# Side-chain replacements in a minibinder against redox-active disulfide protein 2

A surface that mixes charged and nonpolar side chains poses a double problem: a binder must shield the greasy groups from water without leaving buried charges unpaired. The site considered here, on bacterial redox-active disulfide protein 2, was such a surface. All effects on binding were model predictions, as were the structures, and none was tested in an assay.

Target sequence, possibly one domain of the protein: MRIDILCKPDCGGRCYTTLSNVRQALDQMRLDAEVHLYQDPRKLIDNRVYVTPALILDDVVRISGRVPEVVEIKALVAERARFIRRLRDAV

Starting 91-residue minibinder: SSPESMSMKELIREIKRIIERLFRRARRGPIPRSEARRNFERIMALLEELKRRGLLKSVPLNFGDEKGDSFNPQMLANALELIKKLEKKQQ

Each design was made from the baseline, meaning the best design up to that point, and compared with it.

## 1. A77S

Ala77, in the binder's third helix, only grazed target Val60. With serine there, the design was predicted to bind far worse, and no reliable complex emerged. A hydroxyl is costly to bury without a partner, and it may have lacked one in this background.

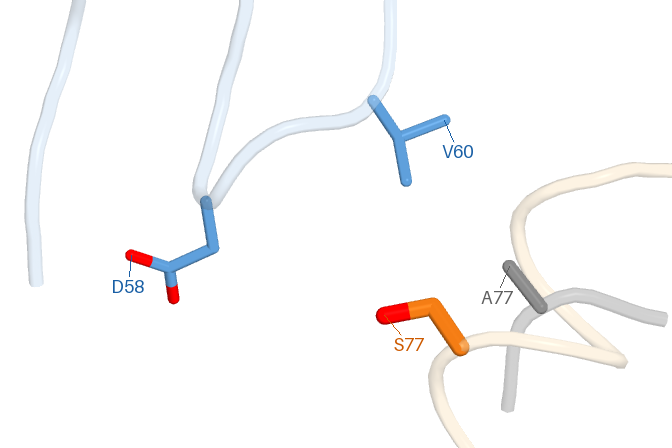
A77S near target Asp58 and Val60, with the old side chain gray, the new one orange and target residues blue. Each close-up shows one of several predicted models, with close polar atoms joined by dashes; only those that persist from model to model count as bonds in the text.

## 2. S58K

Binder loop residue Ser58 lay in marginal contact with target Ala90. Predicted binding was essentially unchanged by lysine, which was not kept. Lys58 rested against Ala90, and binder Leu56 and Leu86 gained contacts with target Ala90 and Val91, respectively, but this extra packing apparently added little.

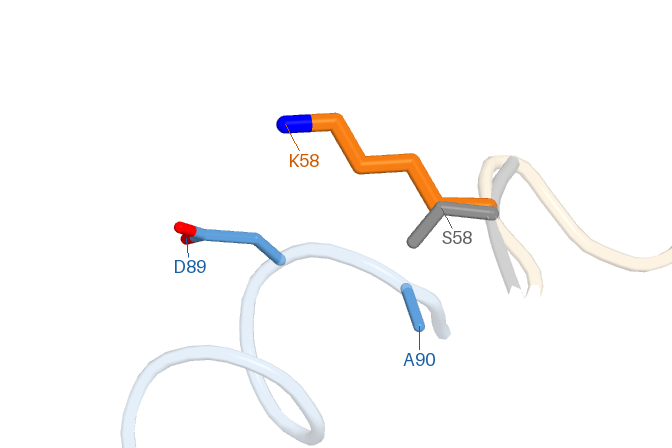
S58K beside target Asp89 and Ala90.

## 3. P60A, K85F, L86K, K89E

Binder loop residue Pro60 lay against target Arg86 and Ala90. In helix 3, Lys85 contacted target Leu87 and Val91, Lys89 met Val91, and Leu86 brushed it. The four replacements gave far worse predicted binding and no dependable placement. Losing the rigid proline or putting a charge at position 86 could have contributed.

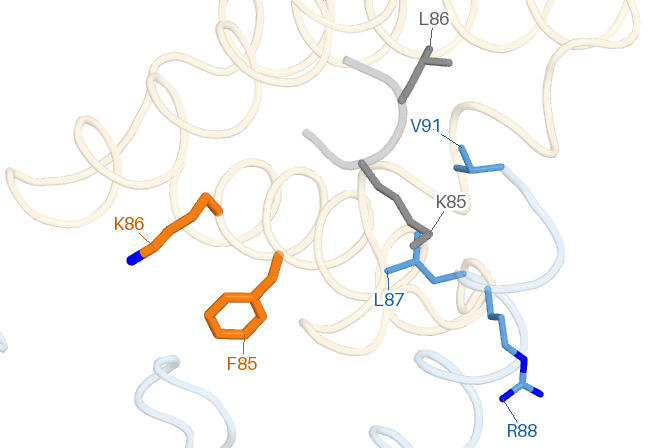
K85F and L86K laid onto the baseline pose, with target Leu87, Arg88 and Val91.

## 4. S58M, L61M, N78I, E81W

In the binder loop, Ser58 and Leu61 lightly touched target Ala90 and Phe83, respectively. Binder Asn78 leaned on Phe83, while Glu81 formed a salt bridge with target Arg80 and contacted Phe83 and Leu87. This design was predicted to bind far worse and could not be placed with confidence. Exchanging a salt bridge for a bulky ring was one plausible cause.

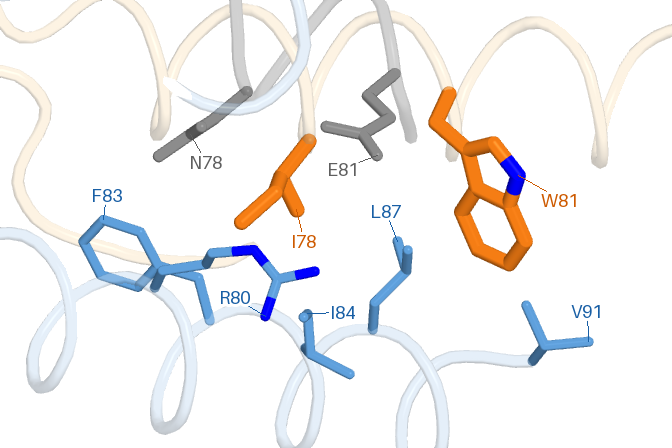
E81W and N78I with target Arg80, Phe83, Ile84 and Leu87.

## 5. S58I, P60F, N78W, L86Y

These replacements enlarged binder Ser58 and Pro60, both near target Ala90, along with Asn78 on target Phe83 and Leu86 at the edge of target Val91. Predicted binding was far worse, with no settled arrangement of the chains. The larger side chains may not have fitted the available space.

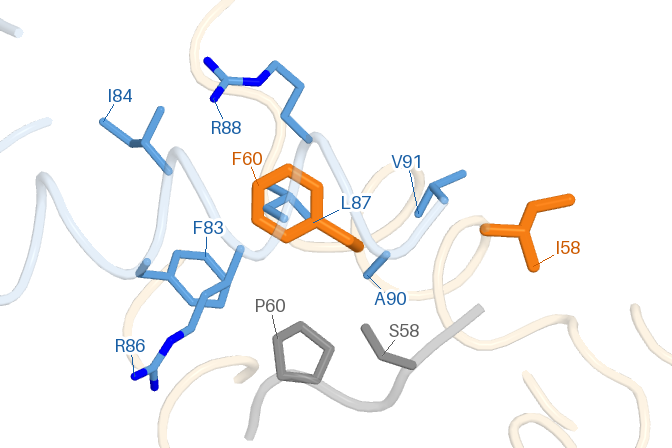
P60F and S58I laid onto the baseline pose, near target Phe83, Arg86, Leu87 and Ala90.

## 6. F23M

Phe23, in the binder's first helix, had no persistent contact with the target. The methionine design was predicted to bind better and became the baseline. Met23 also lacked a lasting contact, so the interface did not explain the gain. A flexible side chain may have eased packing within the binder.

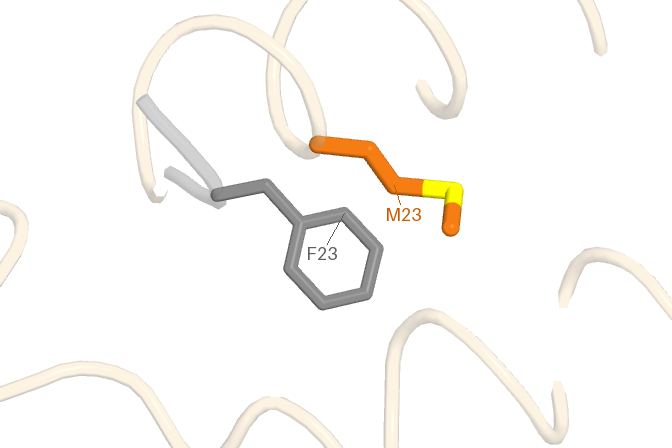
F23M, with no target residue near enough to be drawn.

## 7. L56F, K57S, P60A, L86M

Binder Lys57 lay against target Ala90 and shared a backbone hydrogen bond with it, while Pro60 contacted target Arg86 and Ala90. Binder Leu56 skimmed Ala90 and Val91, and Leu86 only the latter. Replacing all four was predicted to make binding far worse, leaving no reliable complex. Three changes in one loop might have disturbed its backbone pairing.

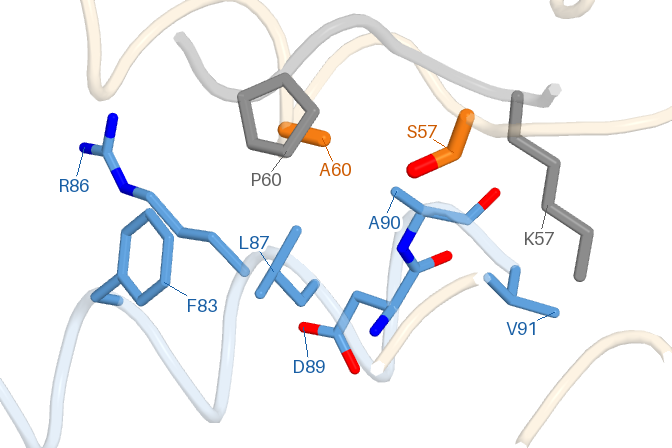
P60A and K57S with target Arg86, Leu87, Ala90 and Val91.

## 8. L56W, P60Y, L61Q, Q74E

Binder Gln74, in helix 3, contacted target Val60 and hydrogen-bonded to Arg62. In the loop, Pro60 rested on target Arg86 and Ala90, flanked by faint contacts from binder Leu56 and Leu61. The design was predicted to bind far worse, and its position was uncertain. Every design that replaced Pro60 had fared similarly, suggesting a role in shaping the loop, although none changed it alone.

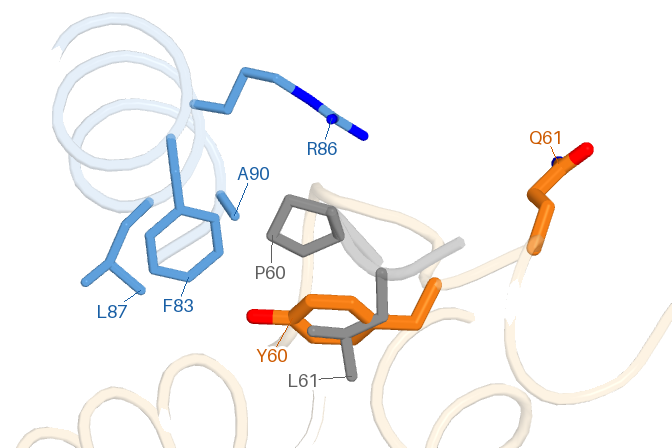
P60Y and L61Q laid onto the baseline pose, with target Phe83, Arg86, Leu87 and Ala90.

## 9. N78D

The neutral side chain of binder Asn78 sat against target Phe83. Aspartate, although almost identical in size, gave far worse predicted binding and no trustworthy pose. A carboxylate was probably harder than an amide to strip of water beside an aromatic ring.

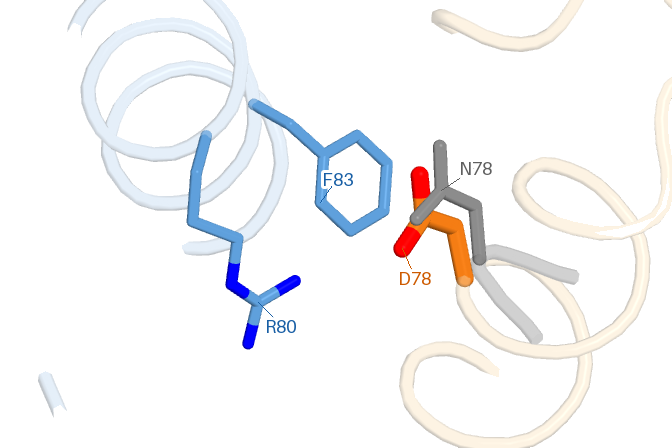
N78D laid onto the baseline pose, beside target Arg80 and Phe83.

## 10. E4S, I18V, S58G, L61K

Binder Glu4, near the amino terminus, and Ile18, in helix 1, made no stable target contact. Ser58 grazed target Ala90, and Leu61 grazed target Phe83 and Arg86. The combination was predicted to bind far worse. Gly58 still brushed Ala90, but Lys61 had no lasting contact, and the unchanged Pro60 lost its packing against Arg86 and Ala90. The loop may have loosened.

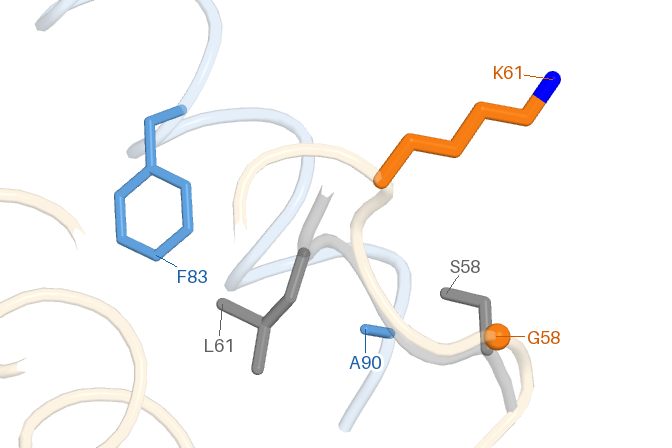
S58G and L61K with target Phe83 and Ala90.

## 11. E48K, A77S, L80K, K85I

Neither binder Glu48, in helix 2, nor Leu80, in helix 3, engaged the target steadily. Ala77 just reached target Val60, and Lys85 lay on target Leu87 and Val91. This design was predicted to bind better, and all four replacements joined F23M in the baseline.

Ser77 hydrogen-bonded to target Arg80 and the backbone of Asp58, and Lys80 formed a salt bridge with target Asp59. Ile85 packed against target Leu87, Arg88 and Val91, whereas Lys48 made no steady contact. Elsewhere, binder Met23 met target Asp59, Leu56 met target Val91, and Asn78 gained a hydrogen bond to target Arg80. Binder Arg27 left the like-charged target Arg48, and Lys57 lost its packing on target Ala90.

The gain plausibly came from pairing polar groups while covering a nonpolar patch, but no single replacement could be credited. A77S had been unfavorable alone, so its effect apparently depended on the surrounding sequence.

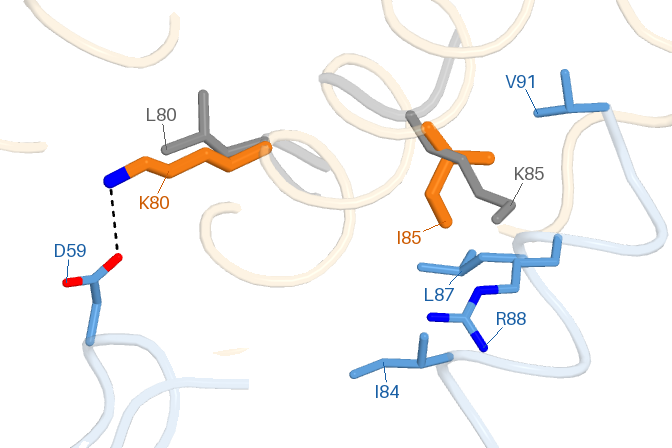
K85I and L80K with target Asp59, Leu87, Arg88 and Val91, the previous binder laid onto the new pose.

## 12. I31V

Ile31 occupied a binder loop with no sustained target contact. Shortening it to valine was predicted to make binding worse. Val31 likewise stayed off the target, and binder Gln74 gained contact with target Val60, so the contacts did not account for the decline.

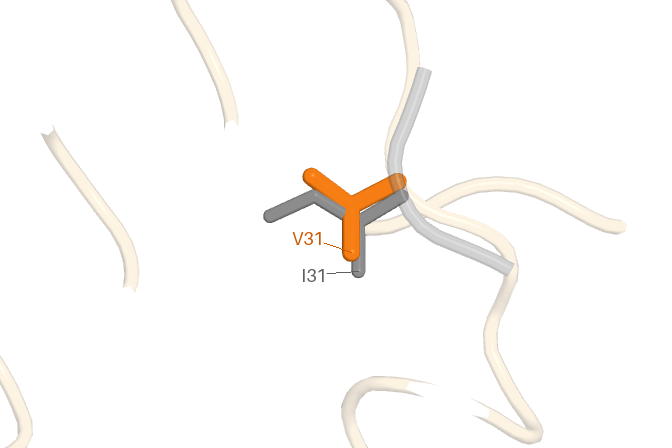
I31V, with no target residue within drawing range.

## 13. N78D

In this baseline, binder Asn78 both touched target Phe83 and hydrogen-bonded to Arg80. The aspartate design was predicted to bind worse. Asp78 kept the Phe83 contact and formed a salt bridge with Arg80, but binder Met23 and Leu82 lost their respective contacts with target Asp59 and Leu87. The ion pair apparently did not repay the lost packing and the cost of a charge beside the ring.

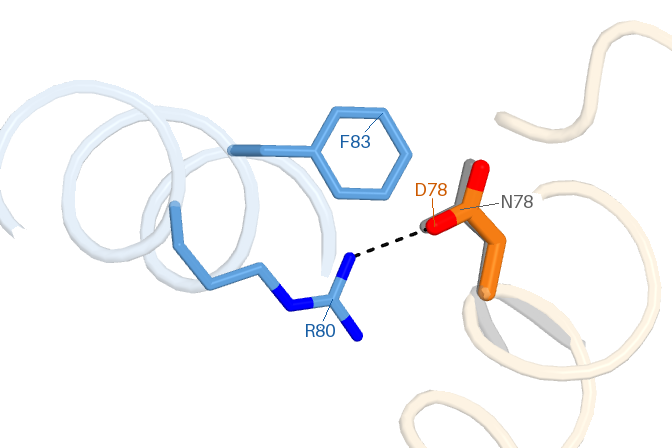
N78D with target Arg80 and Phe83.

## 14. L55R, L56I, E81G, L82R

Binder loop residues Leu55 and Leu56 touched target Val91, the former only faintly. In helix 3, Glu81 lay on target Ile84 and Leu87, near the like charge of Asp58, and Leu82 also met Leu87. Binding was predicted to be far worse, and no clear pose resulted. Glycine may have weakened the helix, while the arginines brought charge to a nonpolar patch.

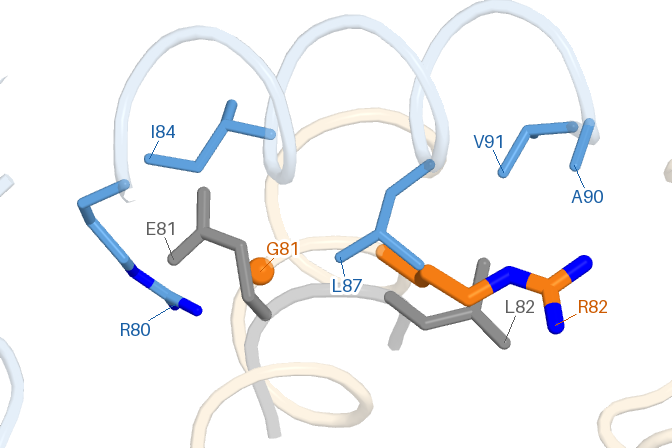
L82R and E81G near target Arg80, Ile84, Leu87 and Val91.

## 15. M23R, G29W, S77K, K89F

Binder Met23 contacted target Asp59, loop residue Gly29 brushed target Arg48, and Lys89 rested on target Val91. Ser77 supplied hydrogen bonds to target Asp58 and Arg80. The resulting design was predicted to bind far worse and had no credible placement. Among several possible causes, lysine at position 77 could have broken those bonds and repelled Arg80.

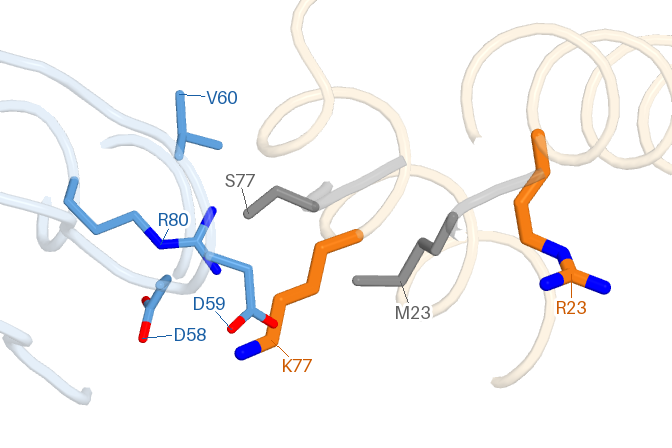
S77K and M23R with target Asp58, Asp59, Val60 and Arg80.

## 16. I85D

Binder Ile85 covered target Leu87, Arg88 and Val91. With aspartate in its place, predicted binding was far worse. Asp85 retained only the Arg88 contact. Binder Gln74 reached target Val60 and Glu81 no longer sat near target Asp58, but neither change compensated. This single replacement suggested that nonpolar contact with Leu87 and Val91 mattered, something even the original lysine's hydrocarbon chain could provide.

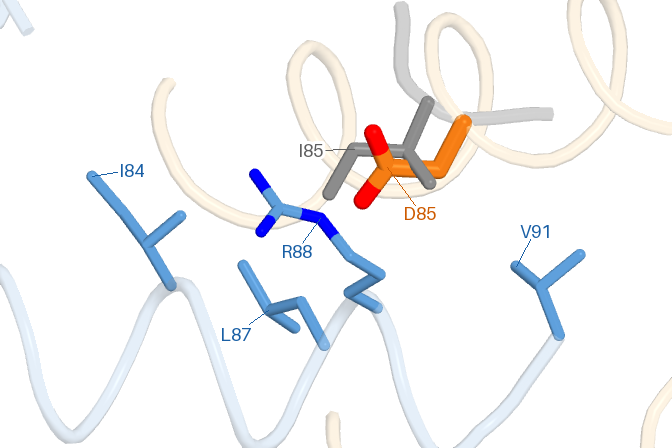
I85D with target Ile84, Leu87, Arg88 and Val91.

## 17. A26P

Ala26, in binder helix 1, made only glancing contact with target Arg48. The proline design was predicted to bind worse, even though Pro26 packed against Arg48 and hydrogen-bonded to it through the backbone. Proline lacks an amide hydrogen, and strain in the helix may have outweighed the added contacts.

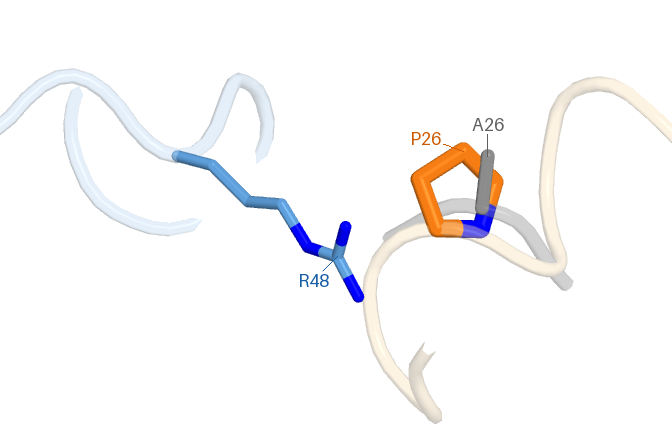
A26P beside target Arg48.

## 18. L55A

Binder Leu55 sat at the fringe of target Val91. The alanine design was predicted to bind about as well as the baseline and was not carried forward. Ala55 kept the same faint contact, suggesting that the longer side chain contributed little.

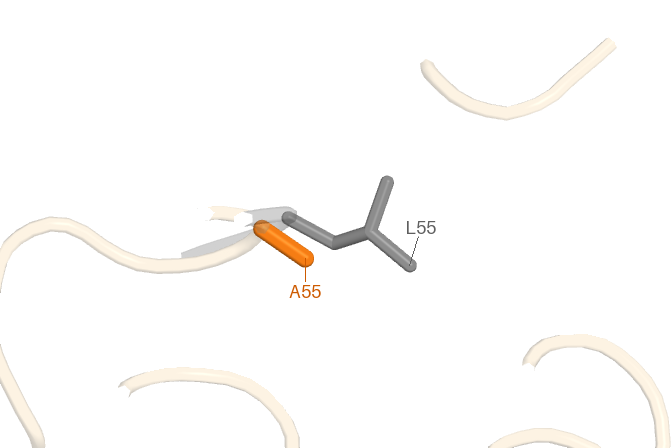
L55A, with no target residue close enough to appear.

## 19. N78Q

Binder Asn78, which linked target Arg80 and Phe83, was lengthened by one methylene group. Far worse binding was predicted, with no reliable complex. Because glutamine preserved the neutral amide, the position appeared sensitive to reach as well as charge.

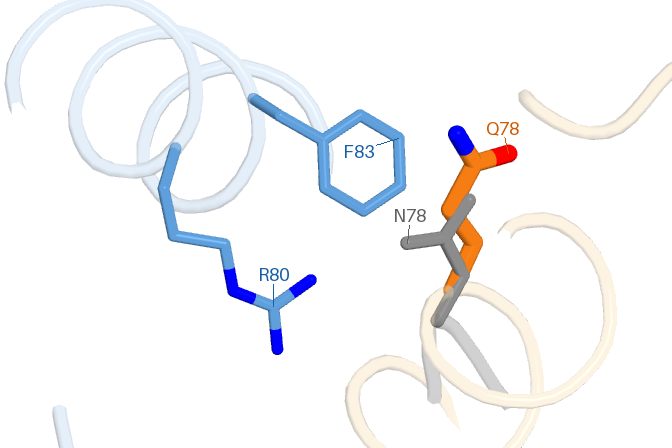
N78Q beside target Arg80 and Phe83.

## The best design and what the target favored

Design 11 was the best overall, carrying F23M, E48K, A77S, L80K and K85I. It was predicted to bind far better than the starting minibinder, and its interface was modelled with confidence.

Final sequence: SSPESMSMKELIREIKRIIERLMRRARRGPIPRSEARRNFERIMALLKELKRRGLLKSVPLNFGDEKGDSFNPQMLSNAKELIKILEKKQQ

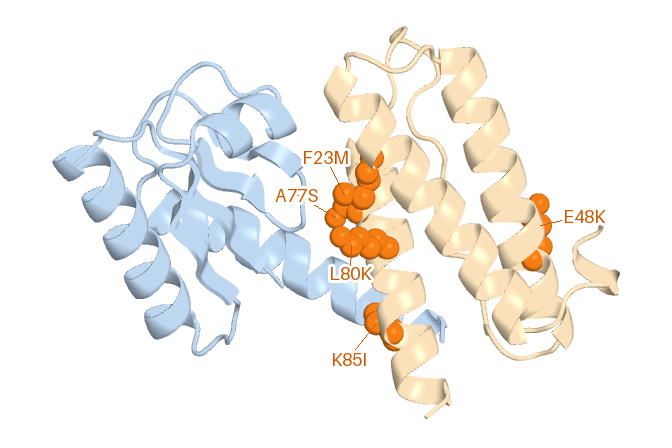
The final complex, with the target pale blue, the binder pale orange and side chains that differ from the start as orange spheres.

The predictions favored a third helix that was polar at one end of its contact face and largely nonpolar at the other. The polar end carried a small hydroxyl at Ser77 for target Asp58 and Arg80, a short neutral amide at Asn78 for target Arg80 and Phe83, and a positive charge at Lys80 for target Asp59. Ser77 and Lys80 were supported only as part of a combination. Further along, binder Glu81, Leu82, Ile85, Leu86 and Lys89 covered the target patch of Ile84, Leu87 and Val91, with the clearest case for hydrocarbon at position 85.

Around this helix, binder Leu56 met target Val91, the Lys57 backbone paired with target Ala90, and Pro60 lay on target Leu87 and Ala90. From helix 1, Met23 contacted target Asp59 and Arg27 formed a salt bridge with target Asp46.

The predictions disfavored aspartate at binder positions 78 and 85, a longer amide at 78, proline at 26, valine at 31, and combinations that removed Pro60 or added large aromatic rings at the interface. They favored keeping the loop and helices intact, with short, paired polar groups facing target Arg80 and nonpolar surface facing Leu87 and Val91.